Researcher: How does a binder hold a surface that mixes greasy side chains, small helix residues and exposed charges? That is the problem at this site on HapK, a bacterial REDY-like protein.

The target sequence is: MRIIVLFNLKPEADPAAYENWARTTDIPGVRALPSVSDFQVHRATGVLGSDQPSPYAYFEVIDITDMAAFGADAASEAVQKVAGEFRQFADDPQFILTETL

The starting minibinder, 92 residues long, is: SEEEKREIPRRAAKKGRKKLIKKAEKLMKKIKKKGKPSKKNAEKLREYMTLLFYPYIRGSPEGKKDLLKILKKIKKFGKKKGINMEPVDEHV

Modeller: Every structure and outcome here reflects a computed view of the interface, and none is a laboratory measurement. The binder's second helix lies against target M67, F70, A74 and F95. Its first helix meets the target loop carrying D91 and D92, its third comes near target R87, and its fourth rests beside target G71 and A75.

Researcher: What are the binder mutations K34A, T50I and H91Q likely to do to binding?

Modeller: Likely enhance it, so this variant becomes the current lead. Binder I50 touches target M67, F70 and G71 as threonine does, with a wholly nonpolar side chain that may suit that patch. Binder Q91 keeps histidine's hydrogen bond to target Q80 but loses the one to the target's A75 backbone. Binder position 34 has no stable contact either way. No single mutation can take the credit.

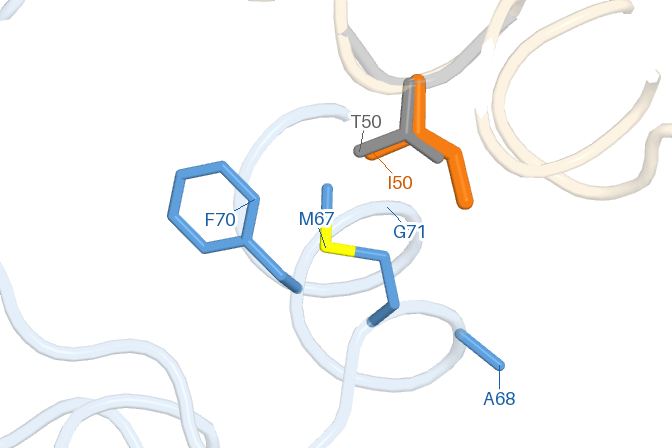
T50I, with the old side chain gray, the new one orange, and target M67, A68, F70 and G71 blue. In every panel, a dashed line is a polar contact in that particular model; the text goes by what most predictions agree on, which may be fewer bonds.

Researcher: Is the R46M, Y54F, R58L variant likely to gain or lose affinity?

Modeller: Likely to lose a great deal, and it has no reliable placement. In the current lead, binder R58 pairs with target D26 and E60 while lying against target A83, F86 and F95. Leucine cannot form those salt bridges, a plausible cause. However, binder Y54 also loses its hydroxyl beside target F70 and F95, and binder R46, which grazes target A68, changes too.

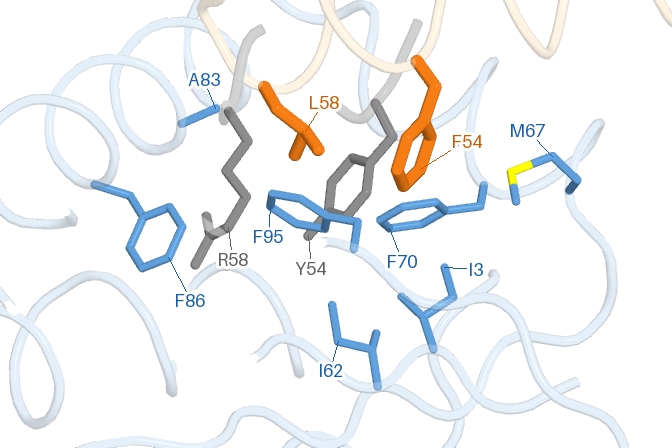
R58L and Y54F near target F70, A83, F86 and F95.

Researcher: Classify the predicted effect of R10H, L51F and I57E on affinity: enhancing, neutral or detrimental?

Modeller: Strongly detrimental, with the binding mode left uncertain. Histidine probably gives up binder R10's salt bridges to target D91 and D92. Phenylalanine may crowd binder L51's place against target M1, M67 and L97, and glutamate brings charge to where binder I57 meets target A74, Q80 and A83.

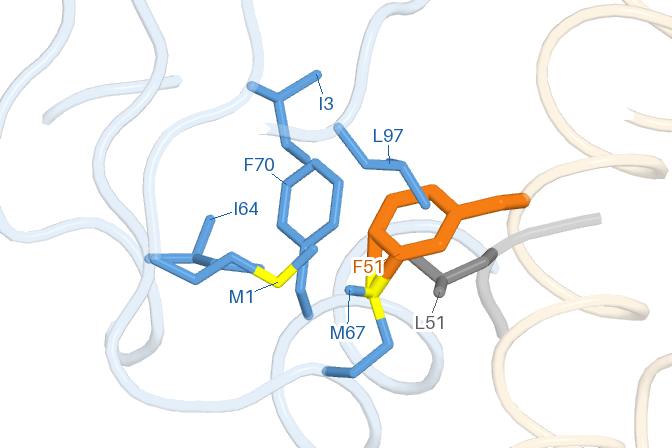
L51F near target M1, M67, F70 and L97.

Researcher: What are R6Q, I50M and V88I likely to do to binding?

Modeller: Likely diminish it sharply, and no trustworthy complex emerges. Binder R6 only brushes target P11 and D91. Binder I50 and V88 both sit against target G71, where the absence of a side chain allows a close approach. Longer replacements might disturb that fit, though the contacts do not establish a cause.

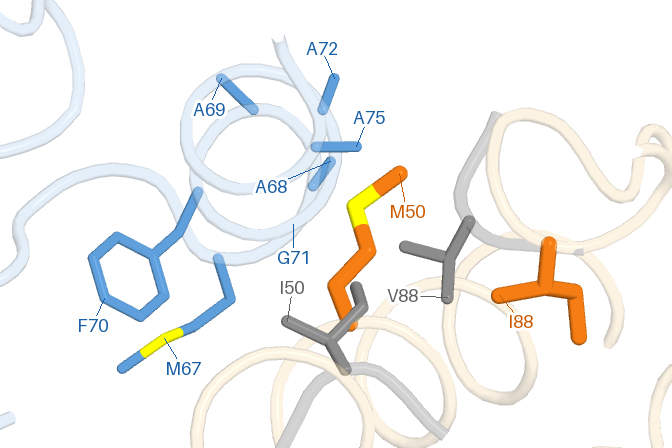
I50M and V88I near target M67, F70, G71 and A72.

Researcher: Assess whether the I50K, K64D, Q91L variant is likely to gain or lose affinity.

Modeller: Likely to lose heavily, with no dependable arrangement on the target. K64D could relieve repulsion from target R87, but I50K puts a charge against nonpolar target M67 and F70, and Q91L removes the group that hydrogen bonds to target Q80.

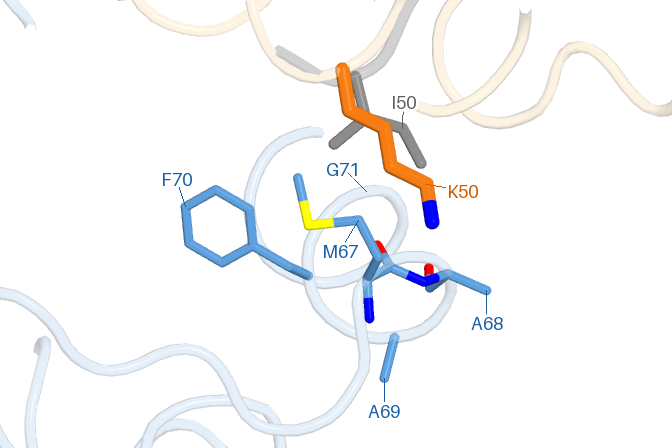
I50K overlaid on the earlier design's pose, beside target M67, F70 and G71.

Researcher: How would you classify the effect of P55A and K81F on affinity?

Modeller: Enhancing, in the prediction, and both join the current lead. Binder A55 touches target F95 just as proline does, binder position 81 has no lasting contact before or after, and binder P61 leaves target R87. The contacts do not explain the gain; an effect on the binder's own fold is possible.

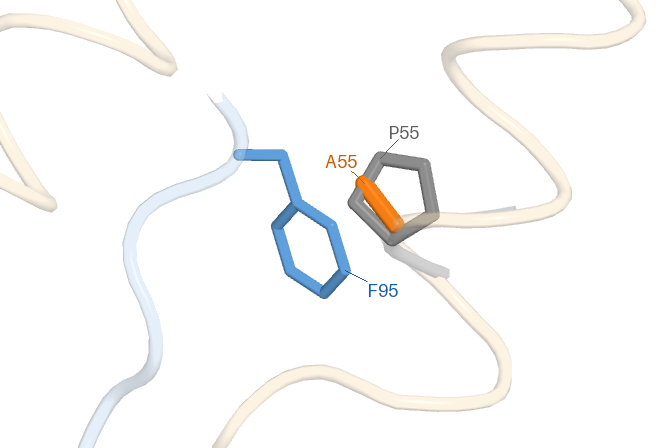
P55A beside target F95.

Researcher: What are R6F, A13T and V88M likely to do to binding?

Modeller: Likely diminish it greatly, and the binder cannot be placed with confidence. R6F removes a positive charge beside target P11, near the acidic loop. A13T adds a branch against target D92 and Q94, and V88M lengthens the side chain facing target G71. Crowding is a reasonable guess.

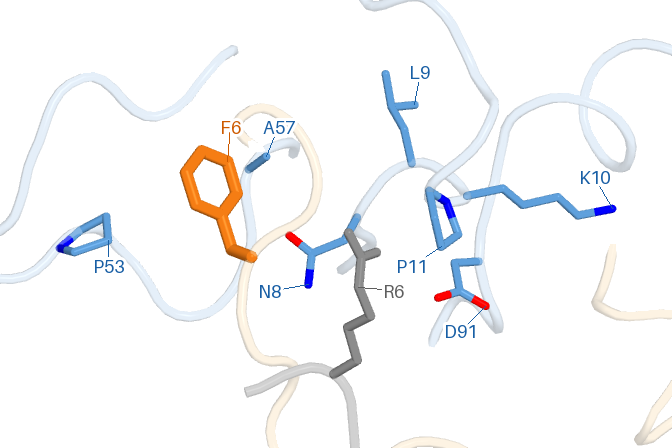
R6F overlaid on the earlier design's pose, near target K10, P11 and D91.

Researcher: Is the R10E, I50M variant likely to gain or lose affinity?

Modeller: Likely to lose much of it, with no convincing bound position. R10E turns the salt-bridge partner of target D91 into an acid, which should repel that loop. I50M trades a compact branched side chain for a long flexible one against target M67, F70 and G71. Both variants carrying I50M fare badly, but neither isolates it.

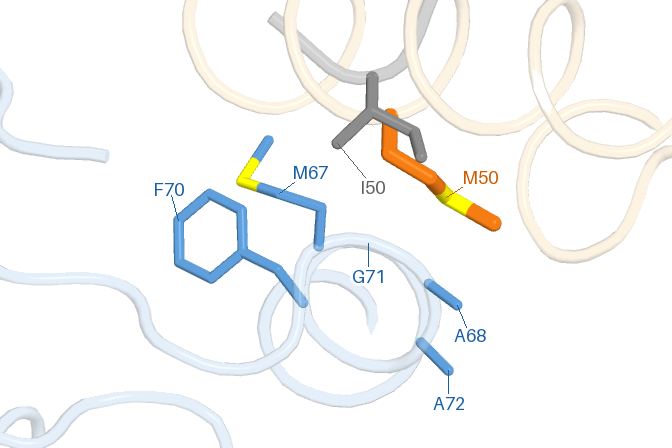
I50M beside target M67, F70 and G71.

Researcher: Classify the expected effect of I50Y, I57Q and Q91L on affinity.

Modeller: Severely detrimental. Binder Y50 retains target G71 but loses target M67 and F70. Binder Q57 keeps the backbone hydrogen bond to target R87 and adds a bond to the target's A74 backbone, yet gives up isoleucine's packing against target A74, Q80 and A83. Binder L91 loses the bond to target Q80, and binder F53 leaves target A75. The new polar contact apparently cannot repay these losses.

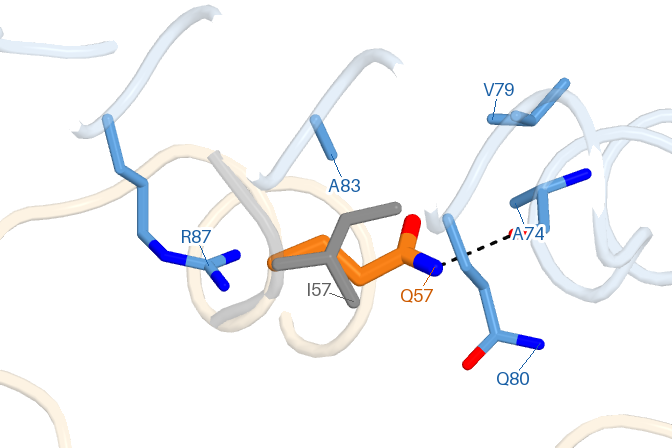
I57Q among target A74, Q80, A83 and R87.

Researcher: What are R17K, I57L and R58P likely to do to binding?

Modeller: Likely diminish it drastically, leaving the complex unresolved. R58P removes the charge that pairs with target D26 and E60, and proline may distort the end of the binder's second helix. I57L reshapes the side chain facing target A74, Q80 and A83. Binder R17 has no persistent contact in the current lead, so it is less suspect.

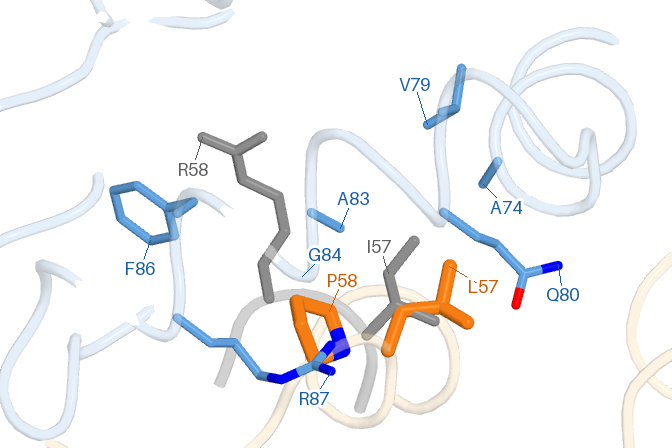
R58P and I57L overlaid on the earlier design's pose, near target Q80, A83, F86 and R87.

Researcher: Assess whether the I50T, S60Y, K64D variant is likely to gain or lose affinity.

Modeller: Likely neither; affinity probably holds, and the current lead stays. Binder T50 keeps isoleucine's partners. Binder Y60 loses serine's hydrogen bond to target D92 and just grazes target R87. Meanwhile, like charges no longer meet between binder position 64 and target R87, or binder E62 and target D92. Gains and losses may cancel.

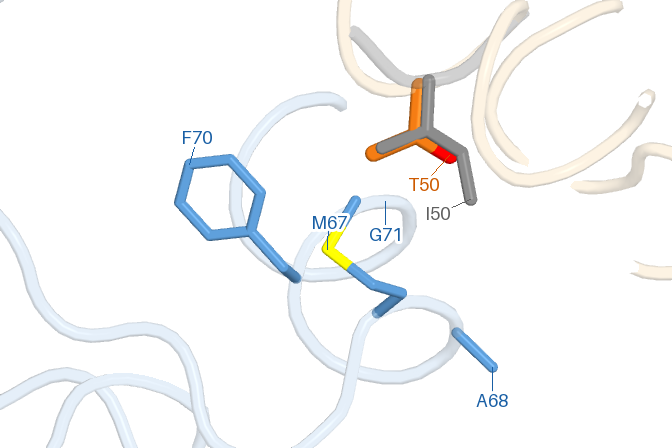
I50T beside target M67, F70 and G71.

Researcher: Are A13H, R17N and S60N predicted to be enhancing, neutral or detrimental?

Modeller: Detrimental, by a wide margin. Binder H13 keeps target Q94 but loses target D92, binder R6 leaves target P11, and binder R10 leaves target D91 and D92. Binder N60 preserves the hydrogen bond to target D92, and binder position 17 remains without a steady partner. The larger histidine may be pushing the first helix off the loop.

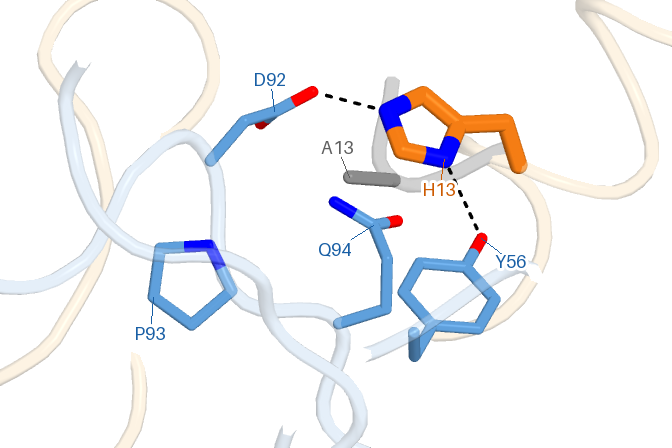
A13H near target Y56, D92, P93 and Q94.

Researcher: What are G16R, I50Y and S60Y likely to do to binding?

Modeller: Likely diminish it substantially, despite a new hydrogen bond from binder R16 to target Q94. Binder Y50 touches target A68 in place of F70, binder L51 loses target M1, and binder Y60 trades target D92 for target K10. Both I50Y variants lose the contact from that position to target F70, suggesting that the ring fits poorly.

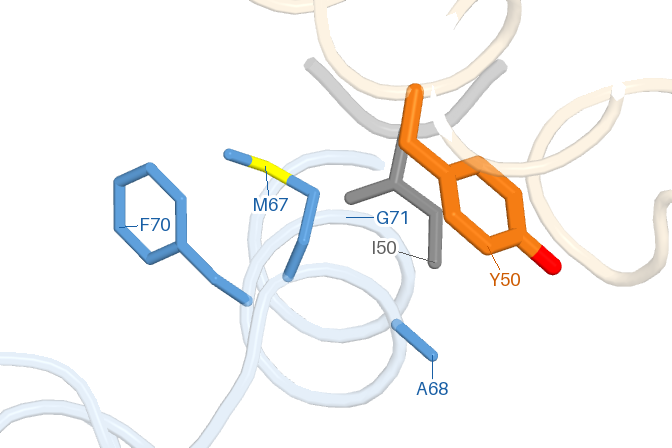
I50Y beside target M67, A68, F70 and G71.

Researcher: Is the P9Y, A55M, G59W variant likely to gain or lose affinity?

Modeller: Likely neither, so it is not carried forward. Binder Y9 keeps target Y56 and adds target P55, while binder M55 still meets target F95. Where glycine only skims the surface, binder W59 rests against target F95 and hydrogen bonds to target D92. Lost packing may offset this: binder R10 against target D92, binder A13 against target Q94, and binder E47 against target M67.

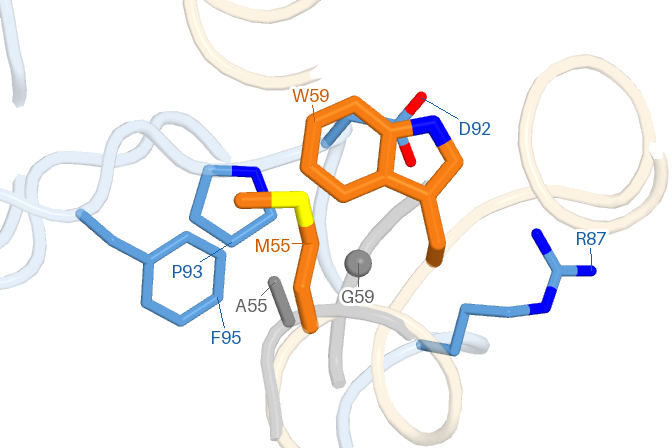
G59W and A55M near target R87, D92, P93 and F95.

Researcher: Classify the predicted effect of R10G and F53I on affinity.

Modeller: Highly detrimental, with no credible docking. Glycine removes binder R10's salt bridge to target D91 and may loosen the first helix. Isoleucine replaces binder F53's broad ring, which covers target A74 and A75. Either mutation could be responsible.

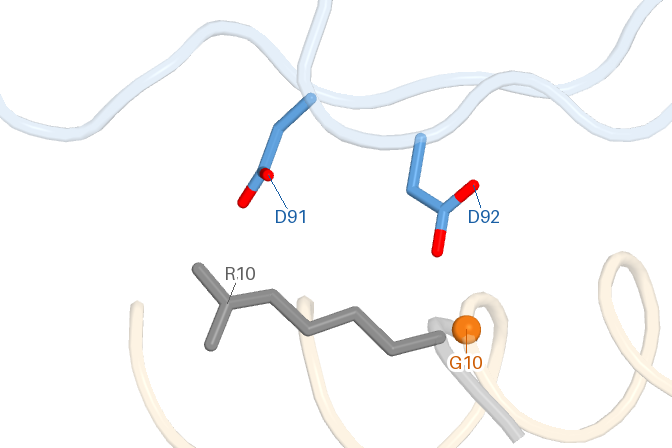
R10G overlaid on the earlier design's pose, beside target D91 and D92.

Researcher: What are R6M and F53H likely to do to binding?

Modeller: Likely diminish it. Binder M6 touches target D91 instead of P11. Binder H53 keeps target A74 but loses target A75, and binder I57 slips off target A74. A smaller, more polar ring probably covers those alanine methyl groups less well, although R6M may contribute.

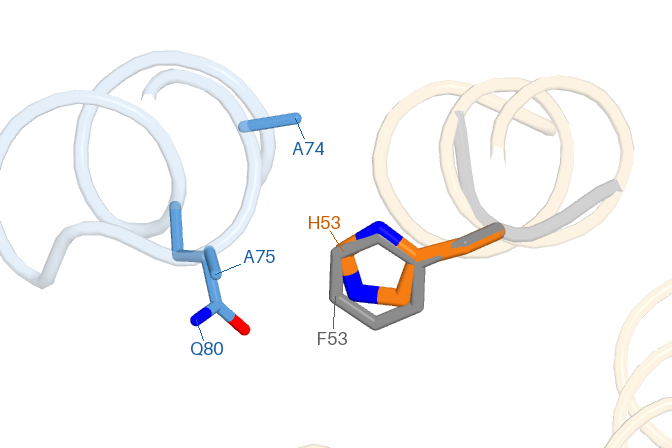
F53H beside target A74, A75 and Q80.

Researcher: Assess whether the P61E, K64M, K79R variant is likely to gain or lose affinity.

Modeller: Likely to gain affinity, and it becomes the current lead. Binder E61 forms a salt bridge with target K10, where proline has no stable partner. Binder M64 lies against target R87, replacing lysine's repulsion with packing. Binder position 79 still makes no steady contact. The salt bridge to target D91 passes from binder R10 to R6, and binder I57 loses target A74. Better charge matching plausibly explains the combined gain.

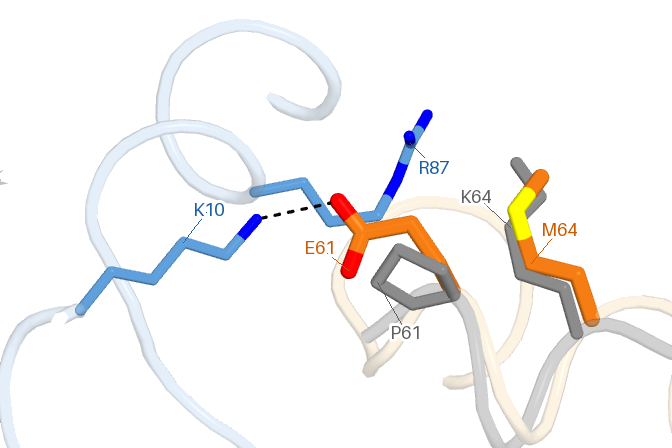
K64M and P61E beside target K10 and R87.

Researcher: How would you classify the effect of A55P, G63A and Q91H on affinity?

Modeller: Neutral, by prediction, so the current lead stands. Binder P55 keeps target F95, binder position 63 has no settled contact either way, and binder H91 regains the hydrogen bond to the target's A75 backbone. Binder Y56 and G59 add backbone bonds to target R87, but binder M64 leaves it and binder A13 leaves target D92. These exchanges may balance out.

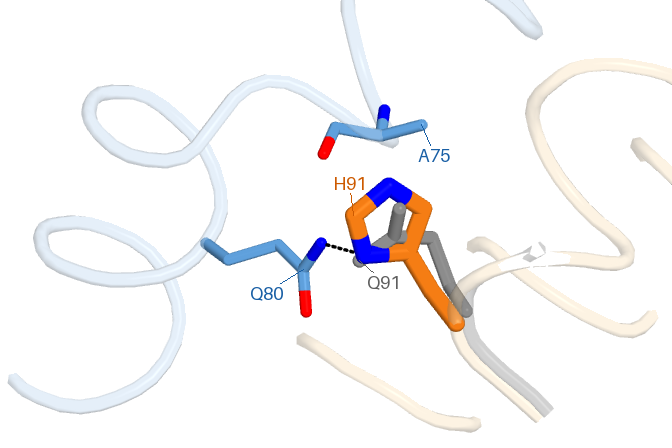
Q91H beside target A75 and Q80.

Researcher: Which design comes out best overall?

Modeller: The one carrying K34A, T50I, P55A, P61E, K64M, K79R, K81F and H91Q. It is predicted to be far better than the start, with a confidently modelled interface.

Its sequence is: SEEEKREIPRRAAKKGRKKLIKKAEKLMKKIKKAGKPSKKNAEKLREYMILLFYAYIRGSEEGMKDLLKILKKIKKFGRKFGINMEPVDEQV

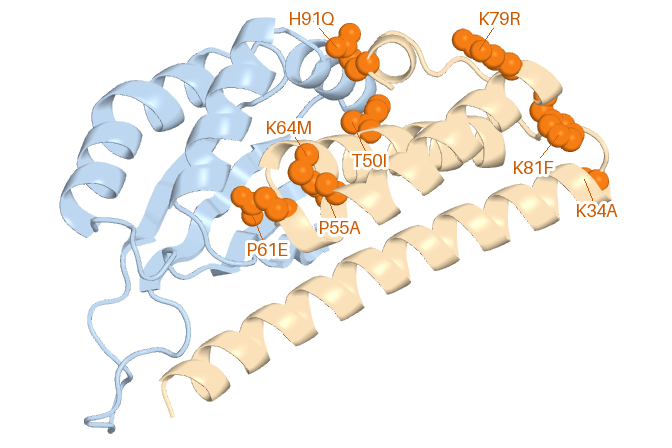
The final complex, with the target pale blue, the binder pale orange, and side chains that differ from the start as orange spheres.

Researcher: What does this target want from a binder?

Modeller: The predictions favor a closely fitted second helix, though mutations come in groups, so each preference is an inference. Binder position 50 suits compact, branched isoleucine or threonine against target M67, F70 and G71. Binder L51 and I57 supply aliphatic packing, binder F53 covers target A74 and A75, and binder Y54 meets target F70 and F95. Binder R58 offers both a long packing surface and a charge for target D26 and E60. Binder position 55 is more forgiving, accepting alanine, proline or methionine.

Around that core, they favor arginines at binder 6 and 10 near target D91 and D92, a small residue at binder 13, an acid at binder 61 for target K10, and an uncharged side chain at binder 64 beside target R87. Glutamine or histidine at binder 91 can bond to target Q80.

They argue against long or bulky residues at binder 50 and 88, polar replacements at binder 53 and 57, and removing binder R10 or R58. Added contacts alone do not ensure better predicted binding, especially when existing ones are displaced.